The target is a UDP-3-O-(3-hydroxymyristoyl)glucosamine N-acyltransferase from a Bacteroidales bacterium, possibly a single domain of the enzyme. Its site spans helix, strand and loop residues. The binder is an antibody Fv, and all structures and binding outcomes here come from computation, not measurement.

Target sequence: MEFTAPQIADFIQGTIVGDPSVKVKSFSKIEEGQPGTLSFLSNPKYNQYIYDCNASVILVNKDFEPEKEVKGTLIKVENAY

Starting design: VH: EVQLQQSGPELEKPGASVKISCKASGYTLTLAKMNWVKQSNGKSLEWIGNILPEINRTSYNQKFKGRATLTVDKSSSTAYMQLKSLTSEDSAVYYCARTFDLIPALAYWGQGTTLTVSS VL: DIQMTQSPASLSASVGETVTITCRASKNIEYGLAWYQQKQGKSPQLLVYNADNLEEGVPSRFSGSGSGTQFSLKINSLQPEDFGSYYCQHTKGSVHTFGGGTKLEIK

This is the structural model for those sequences.
């Protein structure tokens, strides 16, 4: 089953940054991200993996500010209050 | 296959608190929300709220905000709903229910937990 | 919050009949609507998600339709196992409310 970036953003209540037309079919770890997958980056220790990640959509904390270009579409989410 | 097992029946007095558990099994790496639903007199369903464990994000029905607290213990794959300041109107069956992947509909349901609040 | 108005509240029908249950949302929810069936003494079970997608294992005599604010669940050629209660739920945004339910009884 495929999901679009807007569908993911509505599900997780996040904000899209980048191409909203991308789609994903499955999940991947940030260090193993592939086209058509969704990856999650929550631990700052793993921040450097995002720049080589090929996932089509990457979930990041709202406060995440990329220092370099990121390949996939970002969805920024707030941590739980 | 995902299975949800809830804790057993609860009998409480007005003013008390209760904590109901929901253990998930057959779980794989996915983003899924655990929801809680109240059913009074075997009729109406009321959505209490949900939790997204990966970011500990909760959303609540305004009716239950401040009285219900949703948590998850990721190490045991167990979700909890705590309901405080109980009244007789809280007597109901409470379900946990889980989404499948990023589909927001409730694909998996626990067996229900009966709560009786009486003086 | 988005309110869901489900009708009818109760419905009597015979085996073999076709019935339609409706839900109206107070605001545009696009396709964010689910339908559930609950048989006496059992937990609810998902029938339809995203307005018109049948959950795996649900008989094809069930179908969902609609978008925006108007939605329907149709059951063709009712079977004895179809009697019970039906609920819609909107799934748009962060708060997901249920309709009031429809009890489907044998005539």
């Amino acid at each position: 089953m495929e999901f679009t970036a807007p569908q993911i953003a509505d599900f997780i209540q996040g904000t899209i940054v980048g191409d909203p037309s991308v789609k994903v079919k499955s999940f991947s770890k940030i260090e193993e991200g592939q086209p058509g997958t969704l990856s999650f980056l929550s631990n700052p220790k793993y921040n450097q993996y995002i720049y080589d990640c090929n996932a089509s959509v990457i979930l990041v904390n709202k406060d995440f500010e990329p220092e370099k270009e990121v390949k996939g579409t970002l969805i920024k989410v707030e941590n739980a209050y | 296959e995902v299975q949800l097992q809830q804790s057993g029946p609860e009998l409480e007095k007005p003013g008390a608190s209760v904590k109901i558990s929901c253990k998930a099994s057959g779980y794989t790496l996915t983003l899924a929300k655990m929801n809680w639903v109240k059913q009074s007199n075997g009729k109406s369903l009321e959505w209490i709220g949900n939790i997204l464990p990966e970011i500990n994000r909760t959303s609540y029905n305004q009716k239950f905000k401040g009285r219900a607290t949703l948590t998850v213990d990721k190490s045991s794959s167990t979700a909890y709903m705590q309901l405080k300041s109980l009244t007789s109107e809280d007597s109901a069956v409470y379900y946990c229910a889980r989404t499948f992947d990023l589909i927001p509909a409730l694909a998996y349901w626990g067996q229900g937990t009966t709560l009786t609040v009486s003086s | 919050d988005i309110q869901m108005t489900q009708s009818p509240a109760s419905l009597s029908a015979s085996v073999g009949e076709t019935v339609t249950i409706t839900c109206r949302a107070s605001k545009n929810i696009e396709y964010g609507l689910a339908w559930y069936q609950q048989k006496q003494g059992k937990s609810p079970q998902l029938l339809v998600y995203n307005a018109d997608n049948l959950e795996e294992g649900v008989p094809s005599r069930f179908s969902g339709s609609g978008s925006g604010t108007q939605f329907s669940l149709k059951i063709n050629s009712l079977q004895p196992e179809d009697f019970g209660s039906y609920y819609c739920q909107h799934t748009k945004g962060s708060v997901h409310t249920f309709g009031g339910g429809t009890k489907l009884e044998i005539k």

H: and L: mark the antibody's heavy and light chains, each numbered sequentially. Residues without a prefix are the target's.

## Trial 1: CDR-H1 and CDR-H3

H:Leu31 rests on Phe27, and H:Leu102 on Phe3, Ile8, Phe11 and Phe27. What does H:p.Leu31Tyr + H:p.Leu102Pro do?

It is predicted to weaken binding greatly, leaving no reliable pose. Proline may reach too little of this hydrophobic patch, though tyrosine could also be responsible. The start remains the working design.

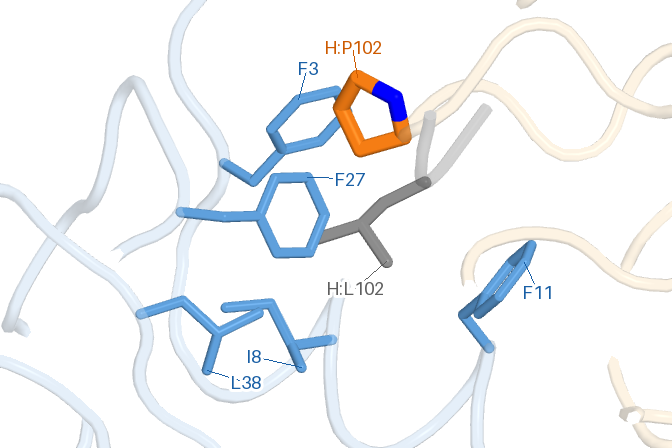
H:p.Leu102Pro overlaid on the earlier pose near Phe3, Phe11 and Phe27, with old side chains gray, new ones orange and target residues blue. In every panel, a dashed line is a polar contact in that particular model; the description keeps to bonds found in a majority of the models.

## Trial 2: CDR-H2 and CDR-H3

H:Asn56 touches Ala80, H:Arg57 hydrogen-bonds to the backbone of Ile12 and Glu78, and H:Asp101 meets Phe3. How does H:p.Asn56Leu + H:p.Arg57Tyr + H:p.Asp101Leu fare?

By the model, this variant is less likely to bind, and it is dropped. Its pose is uncertain; losing arginine's hydrogen bonds is one possible cause.

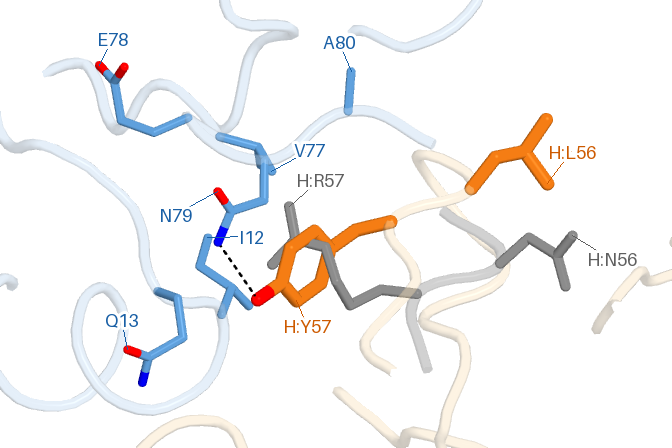
H:p.Asn56Leu + H:p.Arg57Tyr near Ile12, Glu78 and Ala80.

## Trial 3: Light framework and CDR-L3

L:Tyr49 grazes Met1, while the backbone of L:Gly93 hydrogen-bonds to Asp10. What follows from L:p.Tyr49Lys + L:p.Gly93Ser?

Binding is predicted to be severely impaired, so neither stays. No dependable pose emerges. The Asp10 bond may need a backbone shape that favors glycine, but the lysine clouds that inference.

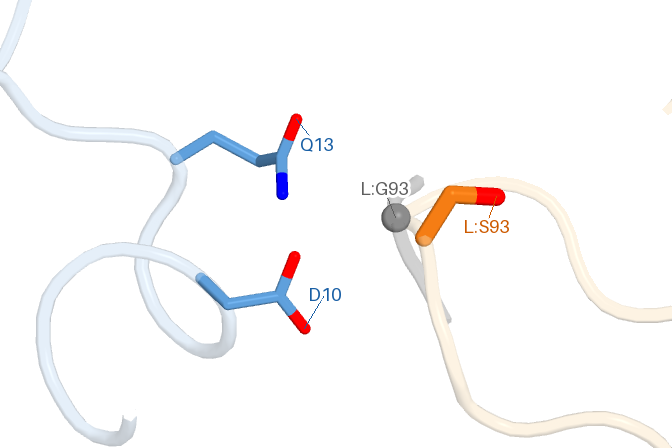
L:p.Gly93Ser overlaid on the earlier pose beside Asp10 and Gln13.

## Trial 4: CDR-H1

H:Leu31 lies against Phe27. What is the effect of H:p.Leu31Phe?

The mutation is predicted to strengthen binding and enters the working design. The ring keeps Phe27 and reaches Phe40 and Leu59, probably filling a hydrophobic hollow more completely. Elsewhere, H:Pro104 gains contact with Phe11.

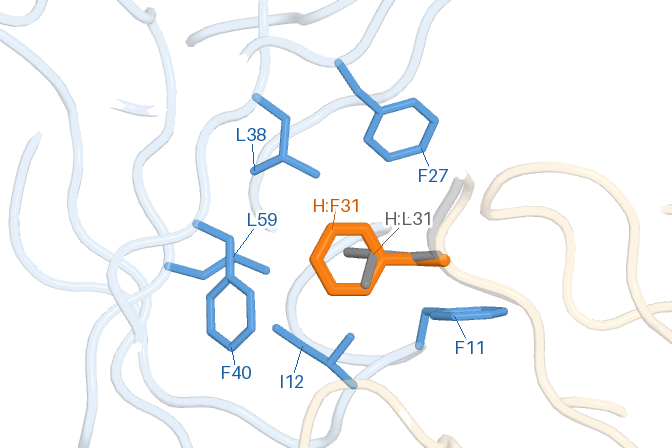
H:p.Leu31Phe among Phe27, Phe40 and Leu59.

## Trial 5: CDR-H1

H:Phe31 contacts Phe27, Phe40 and Leu59. How does H:p.Phe31His compare?

Histidine makes the design far less likely to bind, by the model, with no trustworthy pose. Burying its polar ring among oily residues is probably costly, as burying tyrosine's hydroxyl may be in trial 1. Phenylalanine stays.

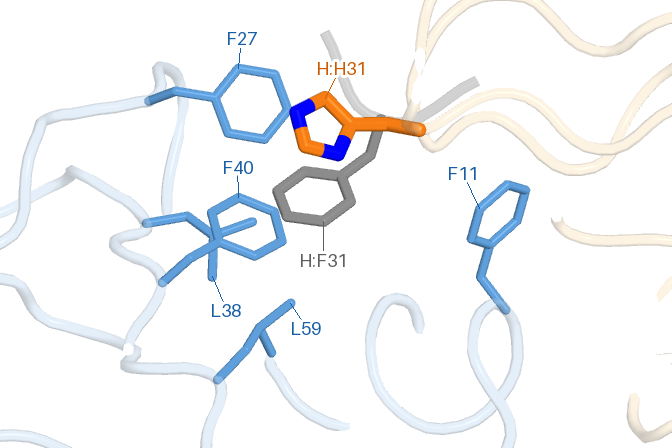
H:p.Phe31His near Phe27, Phe40 and Leu59.

## Trial 6: CDR-H3 and CDR-L3

H:Leu102 sits among Phe3, Ile8, Phe11 and Phe27, and L:Lys92 brushes Asp10. What comes of H:p.Leu102His + L:p.Lys92Val?

The pair is predicted to weaken binding sharply and is discarded. The model cannot place it reliably. Polar histidine in a nonpolar pocket is the likelier cause, although removing a positive charge near Asp10 could contribute.

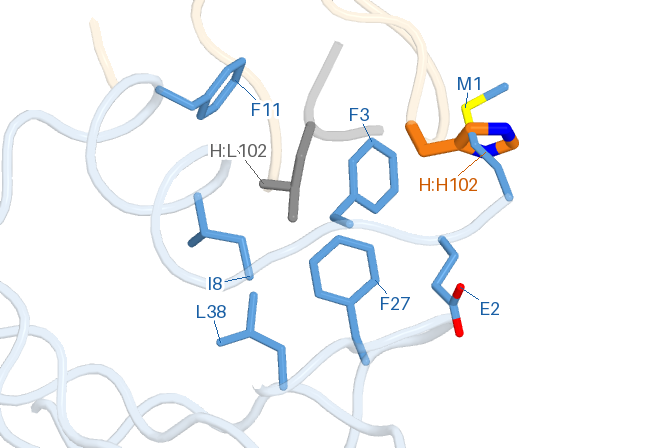
H:p.Leu102His overlaid on the earlier pose near Phe3, Ile8, Phe11 and Phe27.

## Trial 7: CDR-H1, CDR-H3 and CDR-L3

H:Lys33 touches Phe11 and hydrogen-bonds to its backbone, H:Thr99 also touches Phe11, and L:Gly93 bonds to Asp10. What does H:p.Lys33Ile + H:p.Thr99Val + L:p.Gly93Val do?

It is predicted to impair binding badly, and the working design stands. The pose becomes unreliable. Isoleucine cannot supply lysine's hydrogen bond, and valine may strain the glycine position, but their effects cannot be separated.

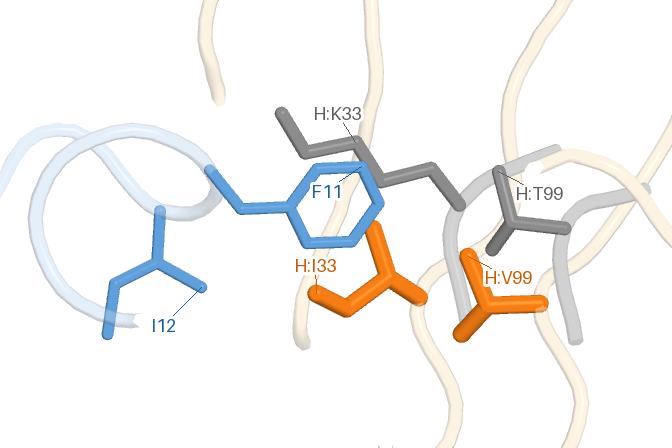
H:p.Lys33Ile + H:p.Thr99Val beside Phe11 and Ile12.

## Trial 8: CDR-L3

L:Ser94 rests against Gln13. What happens with L:p.Ser94Ala?

Predicted binding is essentially unchanged, so the working design keeps serine. Alanine makes the same contact, suggesting that the hydroxyl adds little.

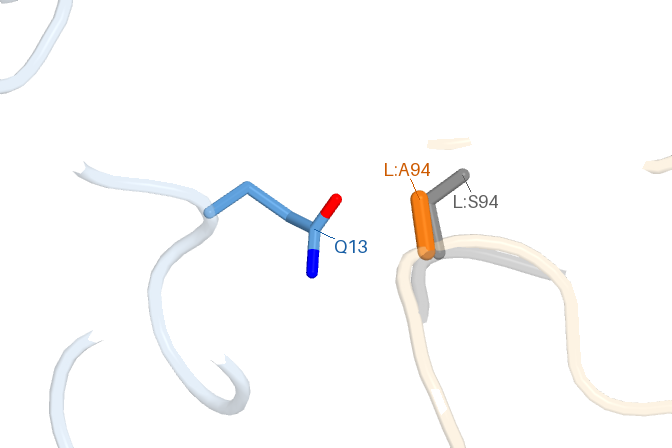
L:p.Ser94Ala beside Gln13.

## Trial 9: CDR-H2 and CDR-L3

H:Leu52 touches Ile12, and L:Ser94 touches Gln13. How does H:p.Leu52Pro + L:p.Ser94Phe fare?

The model finds it much less likely to bind, and neither mutation is kept. No convincing pose forms. Proline might distort CDR-H2, or phenylalanine might crowd Gln13.

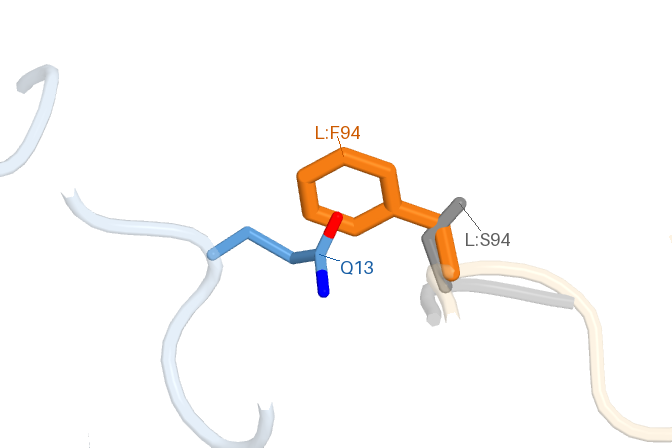
L:p.Ser94Phe overlaid on the earlier pose beside Gln13.

## Trial 10: CDR-H2

H:Ile55 contacts Phe40 and Val77 and shares a backbone hydrogen bond with Ala80. H:Asn56 skims Ala80 and Tyr81, and H:Arg57 bonds to the backbone of Ile12 and Glu78. What follows from H:p.Ile55Leu + H:p.Asn56Gly + H:p.Arg57Gln?

Together they are predicted to improve binding, and all join the working design. Leucine retains isoleucine's contacts and adds Ile12 and Asn79, glycine still skims its neighbors, and glutamine preserves arginine's bonds. The backbone of H:Pro53 now bonds to Tyr81. The loop may settle more snugly, though no single mutation can be credited.

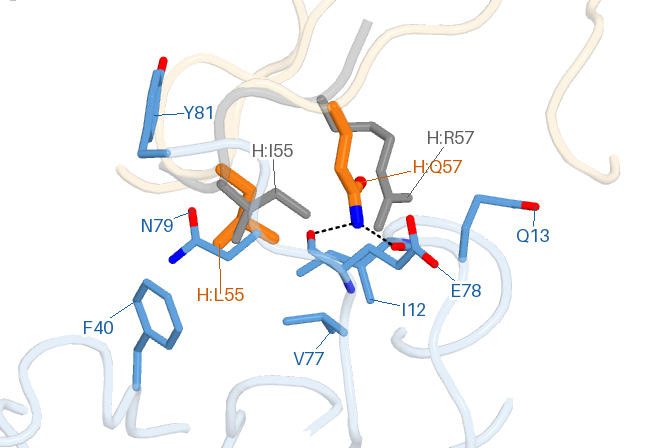
H:p.Ile55Leu + H:p.Arg57Gln near Ile12, Phe40, Val77 and Glu78.

## Trial 11: CDR-H2 and CDR-H3

H:Leu55 contacts Ile12, Phe40, Val77 and Asn79 and bonds to Ala80, while H:Asp101 now touches Phe27. What does H:p.Leu55Gln + H:p.Asp101Asn do?

These mutations are predicted to weaken binding greatly and are set aside. With no credible pose, the cause is uncertain, but a polar amide probably suits leucine's largely hydrophobic surroundings poorly.

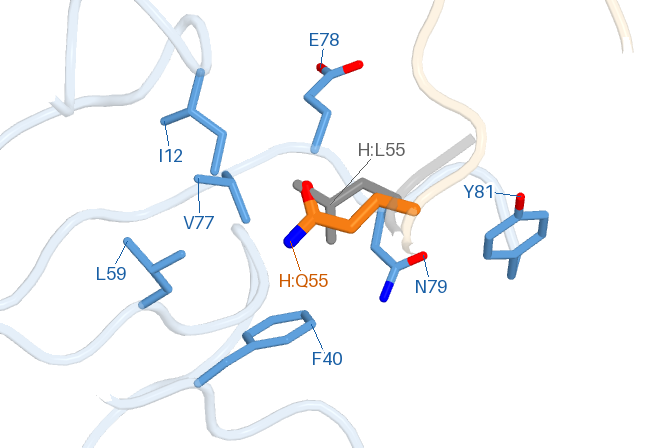
H:p.Leu55Gln overlaid on the earlier pose near Ile12, Phe40 and Val77.

## Trial 12: CDR-H1 and light framework

H:Lys33 lies against Phe11 and bonds to its backbone, and L:Tyr49 now rests on Met1. What comes of H:p.Lys33Glu + L:p.Tyr49Leu?

Binding is predicted to be heavily impaired, so both are dropped. The pose is again unreliable. Glutamate cannot donate a hydrogen bond to a backbone carbonyl, though losing the tyrosine may matter too.

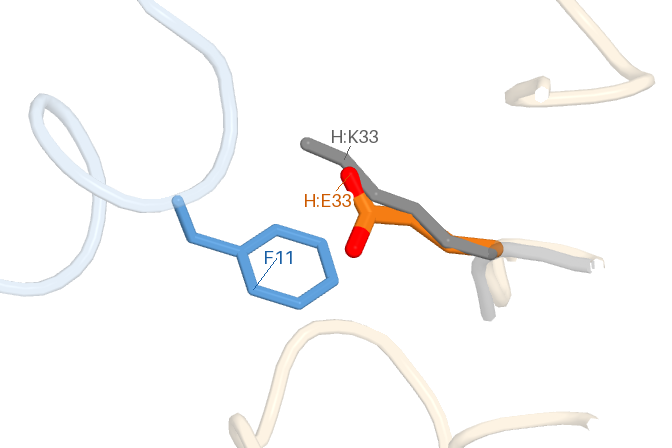
H:p.Lys33Glu overlaid on the earlier pose beside Phe11.

## Trial 13: CDR-H3 and CDR-L3

H:Asp101 touches Phe27, and L:Ser94 touches Gln13. How does H:p.Asp101Ser + L:p.Ser94Ala fare?

This variant is more likely to bind, by the model, and becomes the working design. Serine only grazes Phe3, Phe11 and Phe27, while alanine keeps Gln13. The backbone of H:Gly56 gains a bond to Tyr81, and H:Gln57 loses its Glu78 bond. Since alanine alone is neutral in trial 8, the gain may come from removing a charge beside aromatic rings.

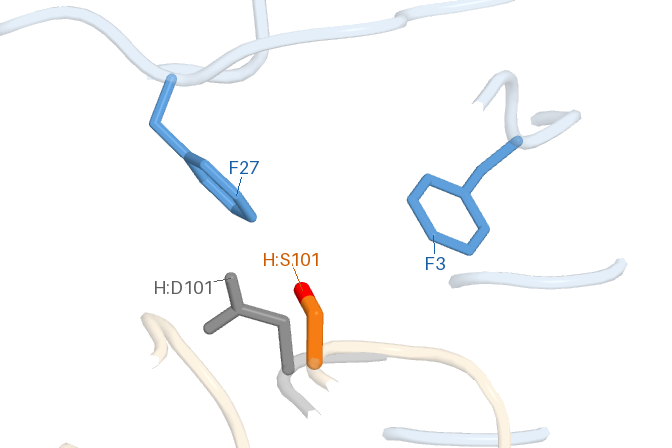
H:p.Asp101Ser near Phe3 and Phe27.

## Trial 14: The heavy-chain CDRs

H:Thr30 touches Phe27, H:Leu52 touches Ile12, and H:Leu102 meets Phe3, Ile8, Phe11 and Phe27. What is the effect of H:p.Thr30Pro + H:p.Leu52Ile + H:p.Leu102Phe?

The combination is predicted to strengthen binding and is carried forward. All keep their contacts, and H:Phe102 also reaches Leu38. H:Leu29 now meets Phe27, and H:Ser101 settles against Phe3. Fuller pocket filling is plausible, though the mutations are not tested separately.

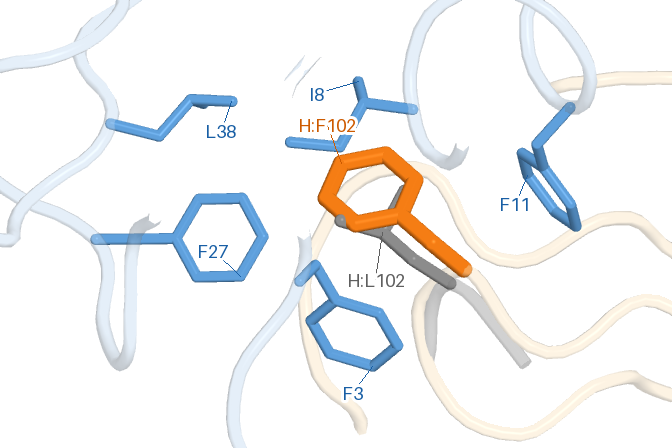
H:p.Leu102Phe among Phe3, Ile8, Phe11, Phe27 and Leu38.

## Trial 15: CDR-H1 and CDR-H3

H:Pro30 touches Phe27, H:Phe102 occupies the pocket from Phe3 to Leu38, and H:Pro104 touches Phe11. What follows from H:p.Pro30Leu + H:p.Phe102Leu + H:p.Pro104Leu?

By the model, binding becomes far less likely, and the working design stands. No secure pose is found. Earlier designs tolerate H:Leu102, so replacing one or both prolines may disturb loop shape.

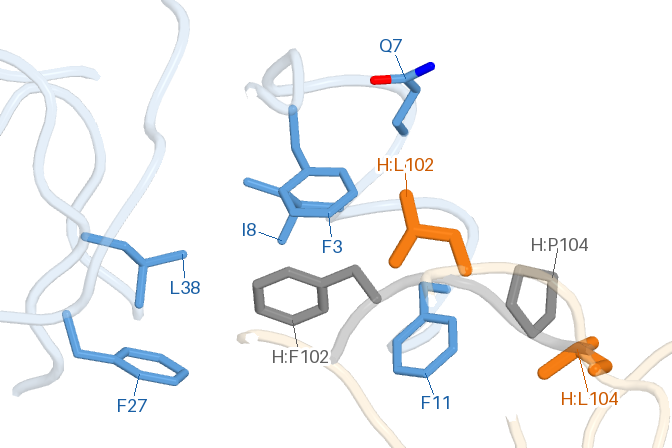
H:p.Phe102Leu + H:p.Pro104Leu near Phe3, Phe11 and Phe27.

## The final design

The best design comes from trial 14 and includes the mutations of trials 4, 10 and 13. It is predicted to bind far better than the start, with a confidently modelled interface.

Final sequence: VH: EVQLQQSGPELEKPGASVKISCKASGYTLPFAKMNWVKQSNGKSLEWIGNIIPELGQTSYNQKFKGRATLTVDKSSSTAYMQLKSLTSEDSAVYYCARTFSFIPALAYWGQGTTLTVSS VL: DIQMTQSPASLSASVGETVTITCRASKNIEYGLAWYQQKQGKSPQLLVYNADNLEEGVPSRFSGSGSGTQFSLKINSLQPEDFGSYYCQHTKGAVHTFGGGTKLEIK

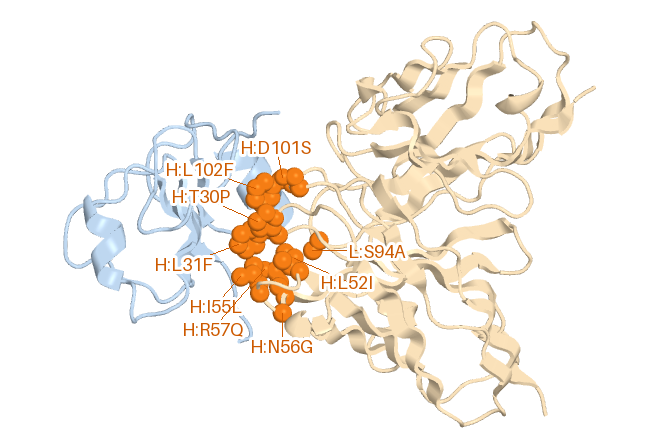
The final complex, with the target pale blue, the binder pale orange and side chains differing from the start as orange spheres.

## What this target wants

The predictions favor nonpolar side chains on the target's hydrophobic face: phenylalanine at H:31 against Phe27, Phe40 and Leu59, phenylalanine at H:102 among Phe3, Ile8, Phe11, Phe27 and Leu38, and leucine at H:55 by Ile12 and Val77.

Around these, they favor hydrogen bonds to the target's backbone from H:Lys33 and H:Gln57, and CDR-H2 backbone bonds with Ala80 and Tyr81. Small residues suit H:56, H:101 and L:94.

The predictions disfavor polar groups at H:31, H:55 and H:102, proline at H:52 or H:102, and replacing H:Lys33, L:Tyr49, L:Gly93 or the prolines at H:30 and H:104. Only H:31 is tested alone among these, so the other cautions are less certain.